Edits to a minibinder against an insect serine carboxypeptidase

A tryptophan, set in a helix among valines and a proline, is the most distinctive residue of the site examined here on a serine carboxypeptidase from Neoptera. The starting design was a 72-residue minibinder, and each candidate was made from, and compared with, the best design so far, called the current lead. All structures and binding outcomes described here came from computation, and none was measured.

Target sequence: MHRILILDTLYTQVEAFLADDLQRSVAPWLVEVANNYRLLLYSGQLDIIVAYPLTLNMLKNLEFKDAKEYRKAKRKIWYIGNQPAGYSKSAGNFTEVLVRDAGHIVPYDQPKWAEDLISRFTRNKSF

Starting binder sequence: QKFSFEKVKDFPESGFPSKEFKEPFLHITIKGDKVYLRKQNSNVYLVISVESFAKNPKKILKAKDEFEKLVQ

Predicted starting complex, target first:
């Protein structure tokens, strides 16, 4: 059965080192998910709780079935109409999206853009 | 392994629009030492400790299957 999983970035009210520890702890199961499902990972550009560079560093070292293709893939601008909503990078079953002008809780900050990214991914449409 | 279910009253993930998406998906959110699985816009979450995932990464596949049985 093909199922779609969508991962929001980690939210924590605690110290930055705990956020890094948590990413290391979830990496092995994230590999299992990426190997077995279509996976969307999205982050808010303005997220001060889990900064986007931490997510990029984790992905850089993550060994999943589409990893080599993902590392070579081009980052593209995702448009809604003429408006750049963010950036996407995709390979096989894995897609990573950075949402512009959004903090940690992307659907609160950019509800229309969050709706579009879910709709595209769940319908297997390109960004 | 025992899983717990919670209604989320203070977790703002419910900021997604009320639109119901036709294609099924699970939303995964991590807060503190816990991982939350939520079916689309449901207010019901499966809560699993991060420690449980560290011990057995394949547990996420089982947790997903168990969650889907309970929220049908």
């Amino acid at each position: 059965m093909h199922r779609i999983l969508i991962l929001d970035t980690l939210y924590t009210q605690v110290e930055a080192f705990l956020a890094d520890d948590l990413q290391r702890s979830v990496a092995p199961w994230l590999v299992e998910v990426a190997n077995n499902y279509r996976l969307l990972l999205y982050s808010g550009q303005l997220d001060i709780i889990v900064a986007y560079p931490l997510t990029l560093n984790m992905l850089k070292n993550l060994e999943f079935k589409d990893a080599k293709e993902y590392r070579k893939a081009k980052r593209k601008i995702w448009y809604i109409g003429n408006q750049p909503a963010g950036y996407s990078k995709s390979a096989g079953n894995f897609t990573e999206v950075l949402v512009r002008d959004a903090g940690h809780i992307v659907p609160y900050d950019q509800p229309k853009w969050a709706e579009d990214l879910i709709s595209r991914f769940t319908r297997n449409k390109s960004f | 392994q025992k899983f717990s279910f919670e209604k989320v009253k203070d977790f703002p993930e419910s900021g997604f629009p009320s639109k119901e998406f036709k294609e099924p998906f699970l939303h995964i959110t991590i807060k503190g030492d816990k991982v939350y699985l939520r079916k689309q816009n449901s207010n019901v979450y499966l809560v699993i400790s991060v420690e449980s995932f560290a011990k057995n990464p394949k547990k996420i596949l089982k947790a997903k299957d168990e969650f889907e049985k309970l929220v049908q």

1. The first candidate carried the binder edits Ser14→Val + Pro24→Gly, both in loops. The starting design could not be placed reliably on the target, so neither old residue had known contacts. The candidate was less likely to bind, by the model. Its placement was also uncertain, leaving no contacts to explain the result.

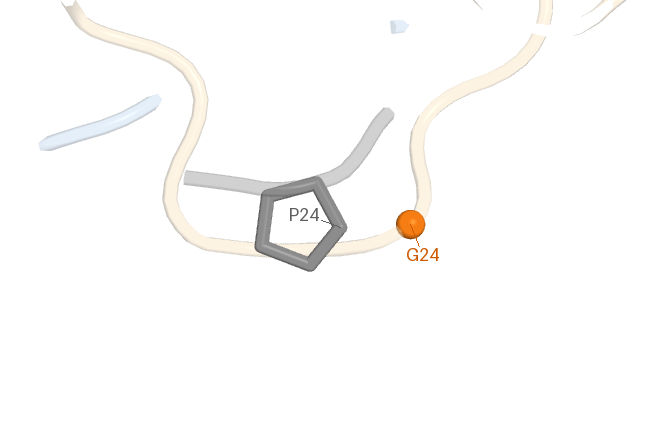
Pro24→Gly, with no target residue near enough to draw; close-ups show the old side chain in gray, the new one in orange and target residues in blue. These views use one predicted model apiece and draw its polar contacts as dashes; only those that persist from model to model count as bonds in the text.

2. Phe21→Gly + Phe53→Tyr removed one aromatic ring from the binder's loops and added a hydroxyl to another, neither having a known partner. The pair was predicted to weaken binding. No dependable pose emerged, so the effect could not be traced to either ring.

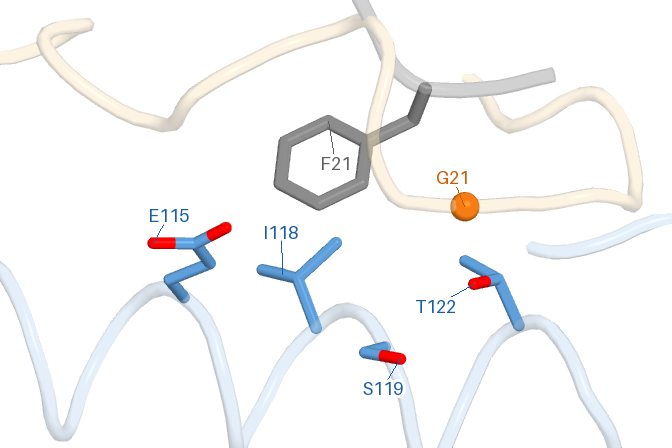
Phe21→Gly, with target Glu115, Ile118, Ser119 and Thr122.

3. Phe25→Gln + Lys58→Arg made a binder loop residue polar and exchanged one positive side chain for another in the helix. Neither position had defined contacts. This candidate came out behind in the prediction, and its location on the target remained unresolved.

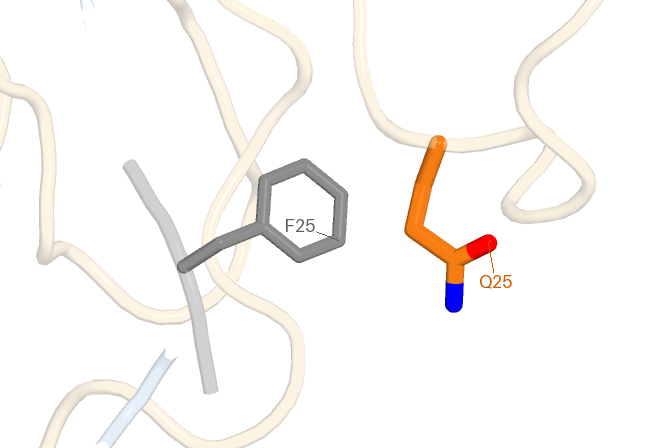
Phe25→Gln, with the old binder laid onto the new pose and no target residue close enough to show.

4. Pro17→Asp + Pro24→Ala + Phe53→His + Lys58→Arg altered three loop residues and one helix residue of the still unplaced binder. By the model, binding became less likely. Again no trustworthy interface formed. Losing two prolines may have loosened the loop, but the edits could not be judged separately.

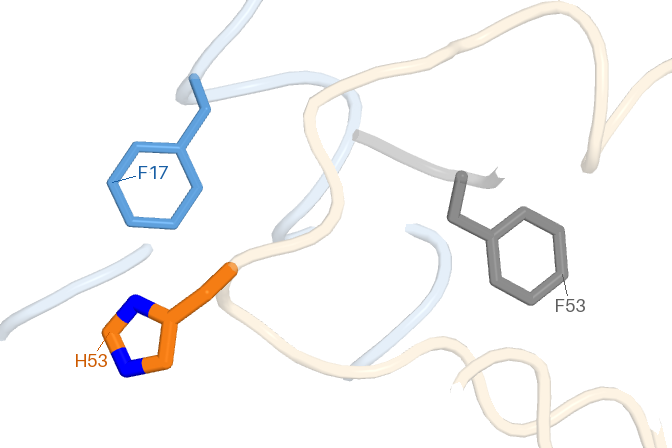
Phe53→His near target Phe17, with the old binder laid onto the new pose.

5. Gly15→Phe + Glu68→Asp put a large ring into a binder loop and shortened an acidic side chain in the helix, at positions with no established contacts. Predicted binding weakened. The pose stayed too uncertain to offer a reason.

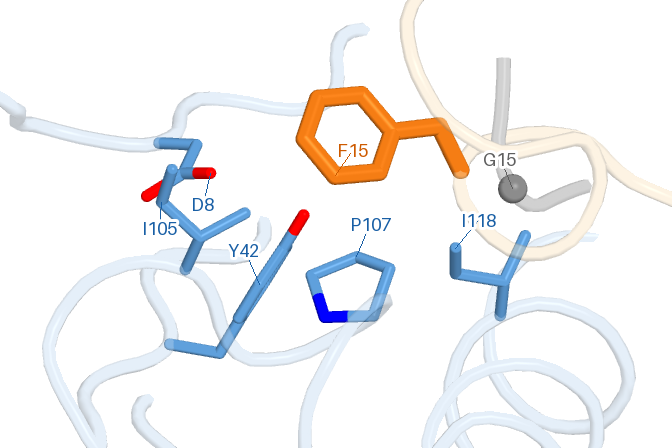
Gly15→Phe among target Asp8, Tyr42, Ile105, Pro107 and Ile118, with the old binder laid onto the new pose.

6. Glu23→Met + Leu61→Ser added a hydrophobic side chain to a binder loop and took one from the helix; what the old residues touched was unknown. The candidate fell behind the starting design in the prediction. It had no settled position on the target either, and the starting design remained the current lead.

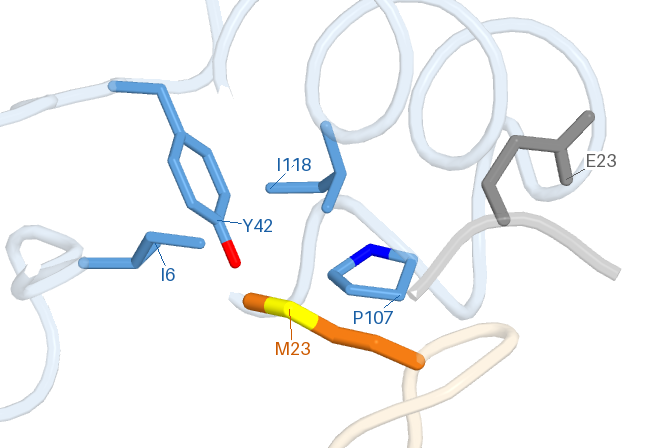
Glu23→Met with target Ile6, Tyr42, Pro107 and Ile118, the old binder laid onto the new pose.

7. Lys31→Arg + Lys64→Leu replaced two binder lysines without known partners, one in the second strand and one in the helix. The pair was predicted to strengthen binding greatly, and this candidate became the current lead. The binder now had a well-defined pose, with its Arg31 against target Thr12 and its Leu64 against target Tyr37. Leucine plausibly suited that aromatic neighbor better than a charged lysine, which is costly to bury, although neither edit was tested alone.

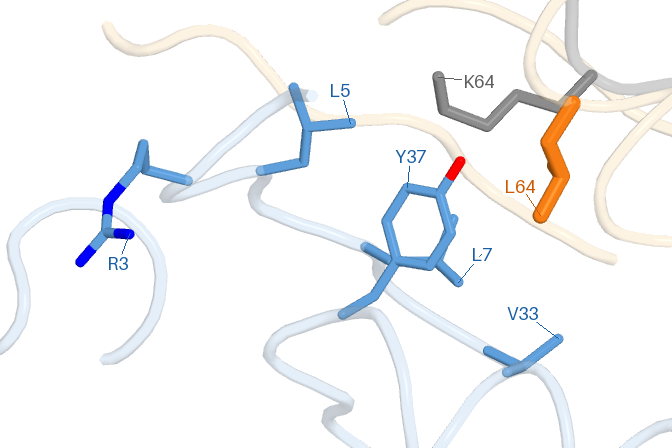
Lys64→Leu, with target Arg3, Leu5, Leu7, Val33 and Tyr37.

8. Phe16→Lys + Pro24→Leu changed the binder's long loop, where Phe16 rested on target Ile118 and Pro24 made no lasting contact. The candidate was far less likely to bind, by the model. The defined pose disappeared. A charge probably fitted poorly beside the isoleucine, and losing the proline may also have changed the loop's shape.

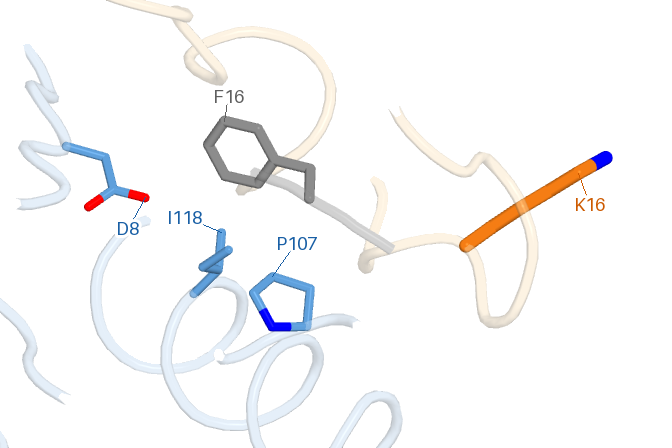
Phe16→Lys with target Asp8, Pro107 and Ile118, the variant laid onto the earlier design's pose.

9. Phe16→Asp + Phe53→Lys put charges in place of two binder rings, which lay against target Ile118 and Trp29, respectively. This candidate came out far behind in the prediction. It could no longer be placed with confidence, probably because charged groups are poor partners for these nonpolar surfaces. Both charges had now been tried at binder position 16, but each alongside another edit.

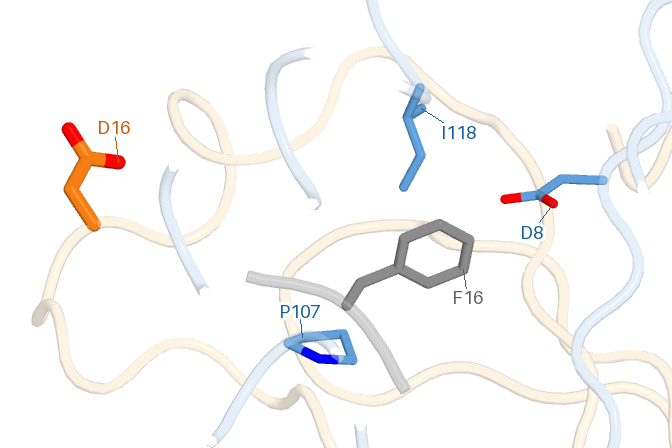
Phe16→Asp with target Asp8, Pro107 and Ile118, the variant laid onto the earlier design's pose.

10. Phe25→Asn + Ile60→Ser made two hydrophobic binder residues smaller and polar. Phe25, in the loop, had touched target Ile6, Ile118 and Thr122, while Ile60, in the helix, had met target Trp29 and Val33. The edits were predicted to weaken binding sharply. No reliable pose survived, which suggested that one or both hydrophobic patches needed to stay covered.

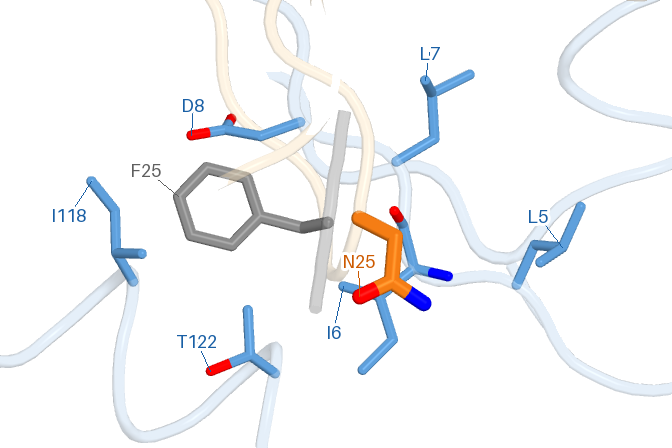
Phe25→Asn with target Ile6, Ile118, Thr122 and their neighbors, the variant laid onto the earlier design's pose.

11. Ile28→Leu + Thr29→Ser edited adjacent residues in the binder's second strand. Ile28 had contacted target Leu7 and made a backbone hydrogen bond with target Asp8, whereas Thr29 only grazed target Leu10. The candidate came out ahead in the prediction, and both edits were carried forward. Binder Leu28 now reached target Leu5, Leu7 and Trp29, and its backbone paired with both Ile6 and Asp8 of the target. Binder Ser29 formed a hydrogen bond to that same Asp8. Elsewhere, binder Glu68 gained a salt bridge with target Arg3, and binder Glu23 lost contact with target Arg123. Moving the leucine's branch point away from the backbone, relative to isoleucine, may have let the strands fit more closely, but the serine's share could not be separated.

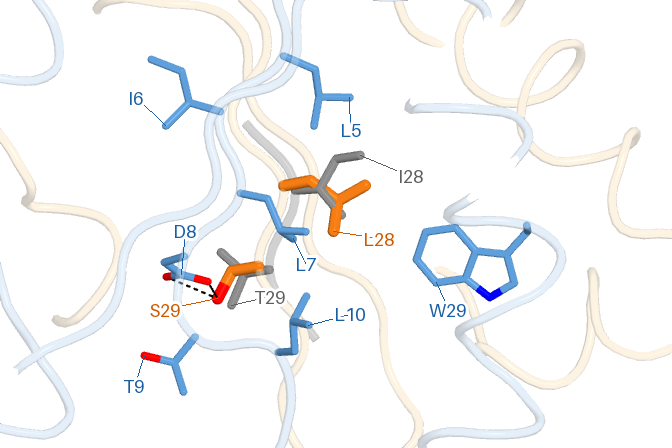
Ile28→Leu + Thr29→Ser, with target Leu5 through Leu10 and Trp29.

12. Val50→Thr + Leu64→Met altered a binder loop residue that brushed target Ser25 and Trp29, and the helix residue seated against target Leu5 and Tyr37. By the model, binding became much less likely. The pose shifted, leaving Thr50 only just in reach of target Leu41 and Met64 in faint contact with target Tyr37. Binder Leu61 gained contact with target Trp29, but binder Leu28 lost target Leu5, and binder Ile30 lost target Leu7 and Val26. The more flexible methionine may have anchored the helix less firmly than leucine, though the threonine could also have contributed.

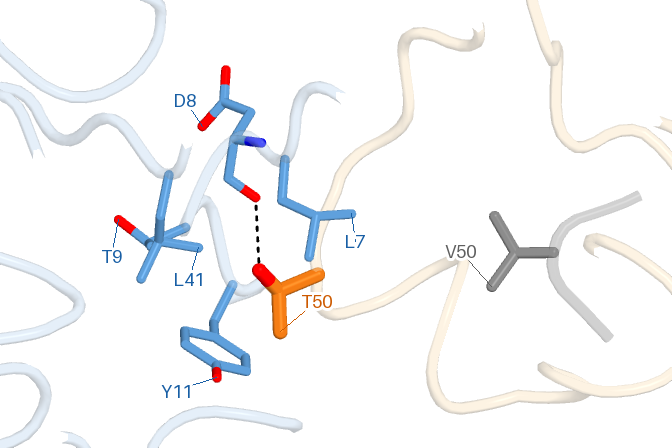
Val50→Thr with target Leu7, Asp8, Thr9, Tyr11 and Leu41, the old binder laid onto the new pose.

13. The next candidate combined Gly15→Ala + Phe25→Tyr + His27→Asn + Val50→Thr. In the binder's loops, Gly15 had no persistent partner, Phe25 covered target Ile4, Ile6, Ile118 and Thr122, and Val50 skimmed target Ser25 and Trp29. His27, in the second strand, leaned on target Ile6. The combination was predicted to strengthen binding and became the current lead. Tyr25 kept the phenylalanine's partners, Ala15 lightly touched target Leu10, Tyr42, Ile105 and Pro107, Asn27 grazed target Ile6 and Asp8, and Thr50 made no regular contact. Binder Phe21 and Ala54 picked up target Ser119 and Ser25, respectively, while binder Phe16 left target Ile118. These small rearrangements did not single out a cause. Since Val50→Thr was tolerated here, Leu64→Met seemed the likelier liability in candidate 12.

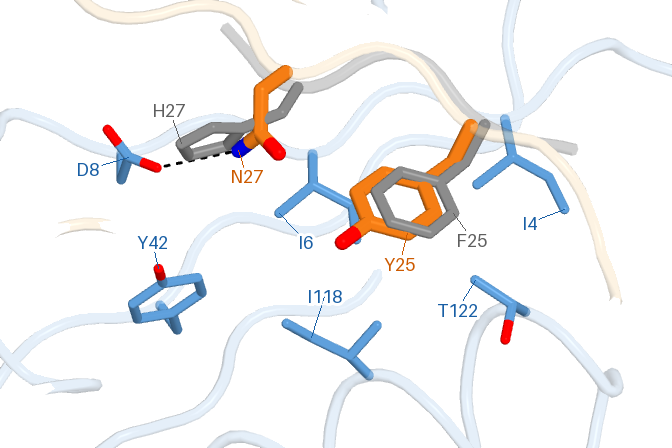
Phe25→Tyr + His27→Asn, with target Ile4, Ile6, Asp8, Tyr42, Ile118 and Thr122.

14. Ile30→Ser + Asp65→Glu changed a binder strand residue nestled among target Leu7, Val26 and Trp29, and a helix residue that formed a salt bridge with target Arg3. The candidate finished far behind the current lead in the prediction. Its placement became unreliable. Serine would leave the hydrophobic cluster poorly filled, and glutamate, despite keeping the charge, might have been too long for the same salt bridge.

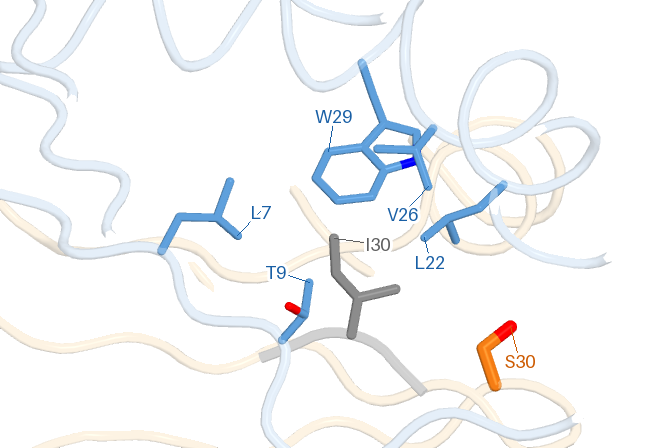
Ile30→Ser with target Leu7, Thr9, Leu22, Val26 and Trp29, the variant laid onto the earlier design's pose.

15. Lys19→Glu + Asn27→Tyr reversed the charge of a binder loop residue lying against target Glu115 and enlarged a strand residue that lightly met target Ile6 and Asp8. Predicted binding weakened greatly. The binder adopted a different pose, in which Glu19 scarcely reached target Glu115 and Tyr27 had no consistent partner. Repulsion between the glutamates, crowding of the paired strands by tyrosine, or both could have displaced it.

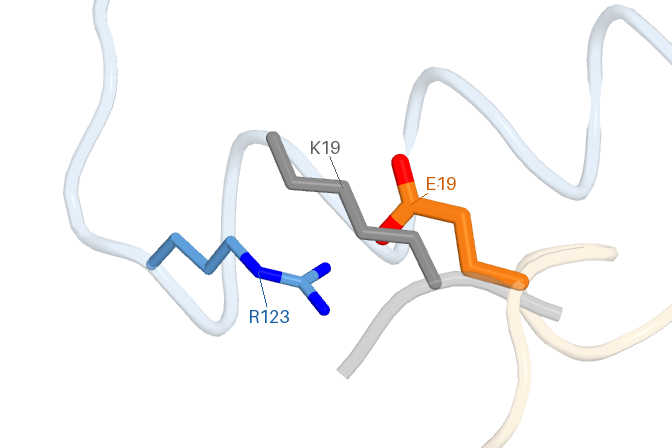
Lys19→Glu near target Arg123, with the old binder laid onto the new pose.

16. Gly32→Ala + Asp65→Glu added a methyl group at a binder loop position with no stable target contact and again lengthened the aspartate paired with target Arg3. This candidate was much less likely to bind, by the model. No dependable pose remained. Asp65→Glu was shared with candidate 14, which made it a suspect, but alanine might also have strained a turn that needed glycine.

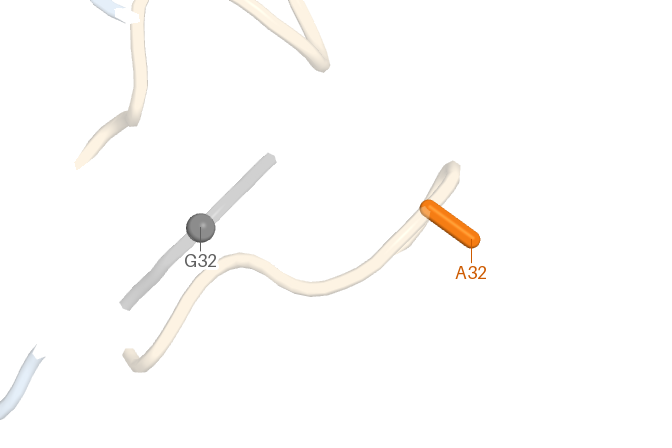
Gly32→Ala, with the variant laid onto the earlier design's pose and no target residue close enough to show.

The best design overall was candidate 13, which carried Gly15→Ala + Phe25→Tyr + His27→Asn + Ile28→Leu + Thr29→Ser + Lys31→Arg + Val50→Thr + Lys64→Leu. It was far more likely to bind than the starting design, by the model, and its interface was predicted with confidence.

Final binder sequence: QKFSFEKVKDFPESAFPSKEFKEPYLNLSIRGDKVYLRKQNSNVYLVISTESFAKNPKKILKALDEFEKLVQ

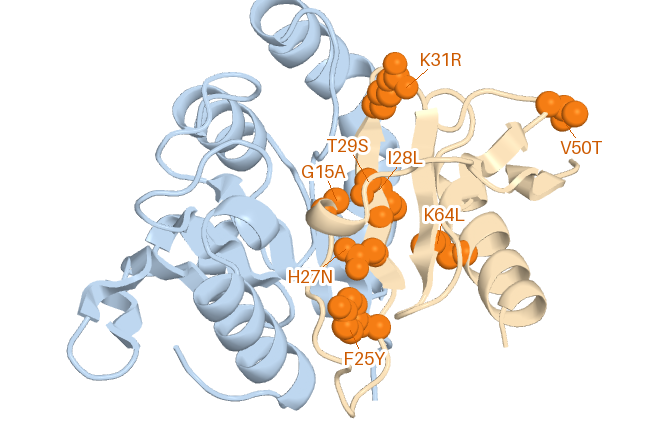
The whole final complex, with the target in pale blue, the binder in pale orange and side chains that differ from the start as orange spheres.

Taken together, the predictions favored a binder that paired a strand with the target and flanked it with hydrophobic side chains. The backbones of binder Leu26 and Leu28 hydrogen-bonded to target Ile4, Ile6 and Asp8. Small polar residues suited binder positions 27 and 29, with Ser29 bonding to target Asp8, and binder Arg31 ended up against target Tyr11. Target Trp29 was surrounded by binder Leu28, Ile30, Val35, Phe53, Pro57 and Ile60, all nonpolar. Leucine was the favored residue at binder position 64, against target Leu5 and Tyr37.

On the other flank, the predictions favored an aromatic ring at binder position 25, over target Ile4, Ile6, Ile118 and Thr122, with binder Pro17 and Phe21 also covering target Ile118. Complementary charges completed the modelled interface: binder Asp65 and Glu68 paired with target Arg3, binder Lys58 paired with target Glu32, and binder Lys19 lay beside target Glu115.

The predictions disfavored candidates with charges at binder positions 16 or 53, small polar residues at 25, 30 or 60, methionine at 64, glutamate at 19 or 65, tyrosine at 27, or alanine at 32. Because every edit was made alongside others, these cautions applied most firmly to the combinations tried.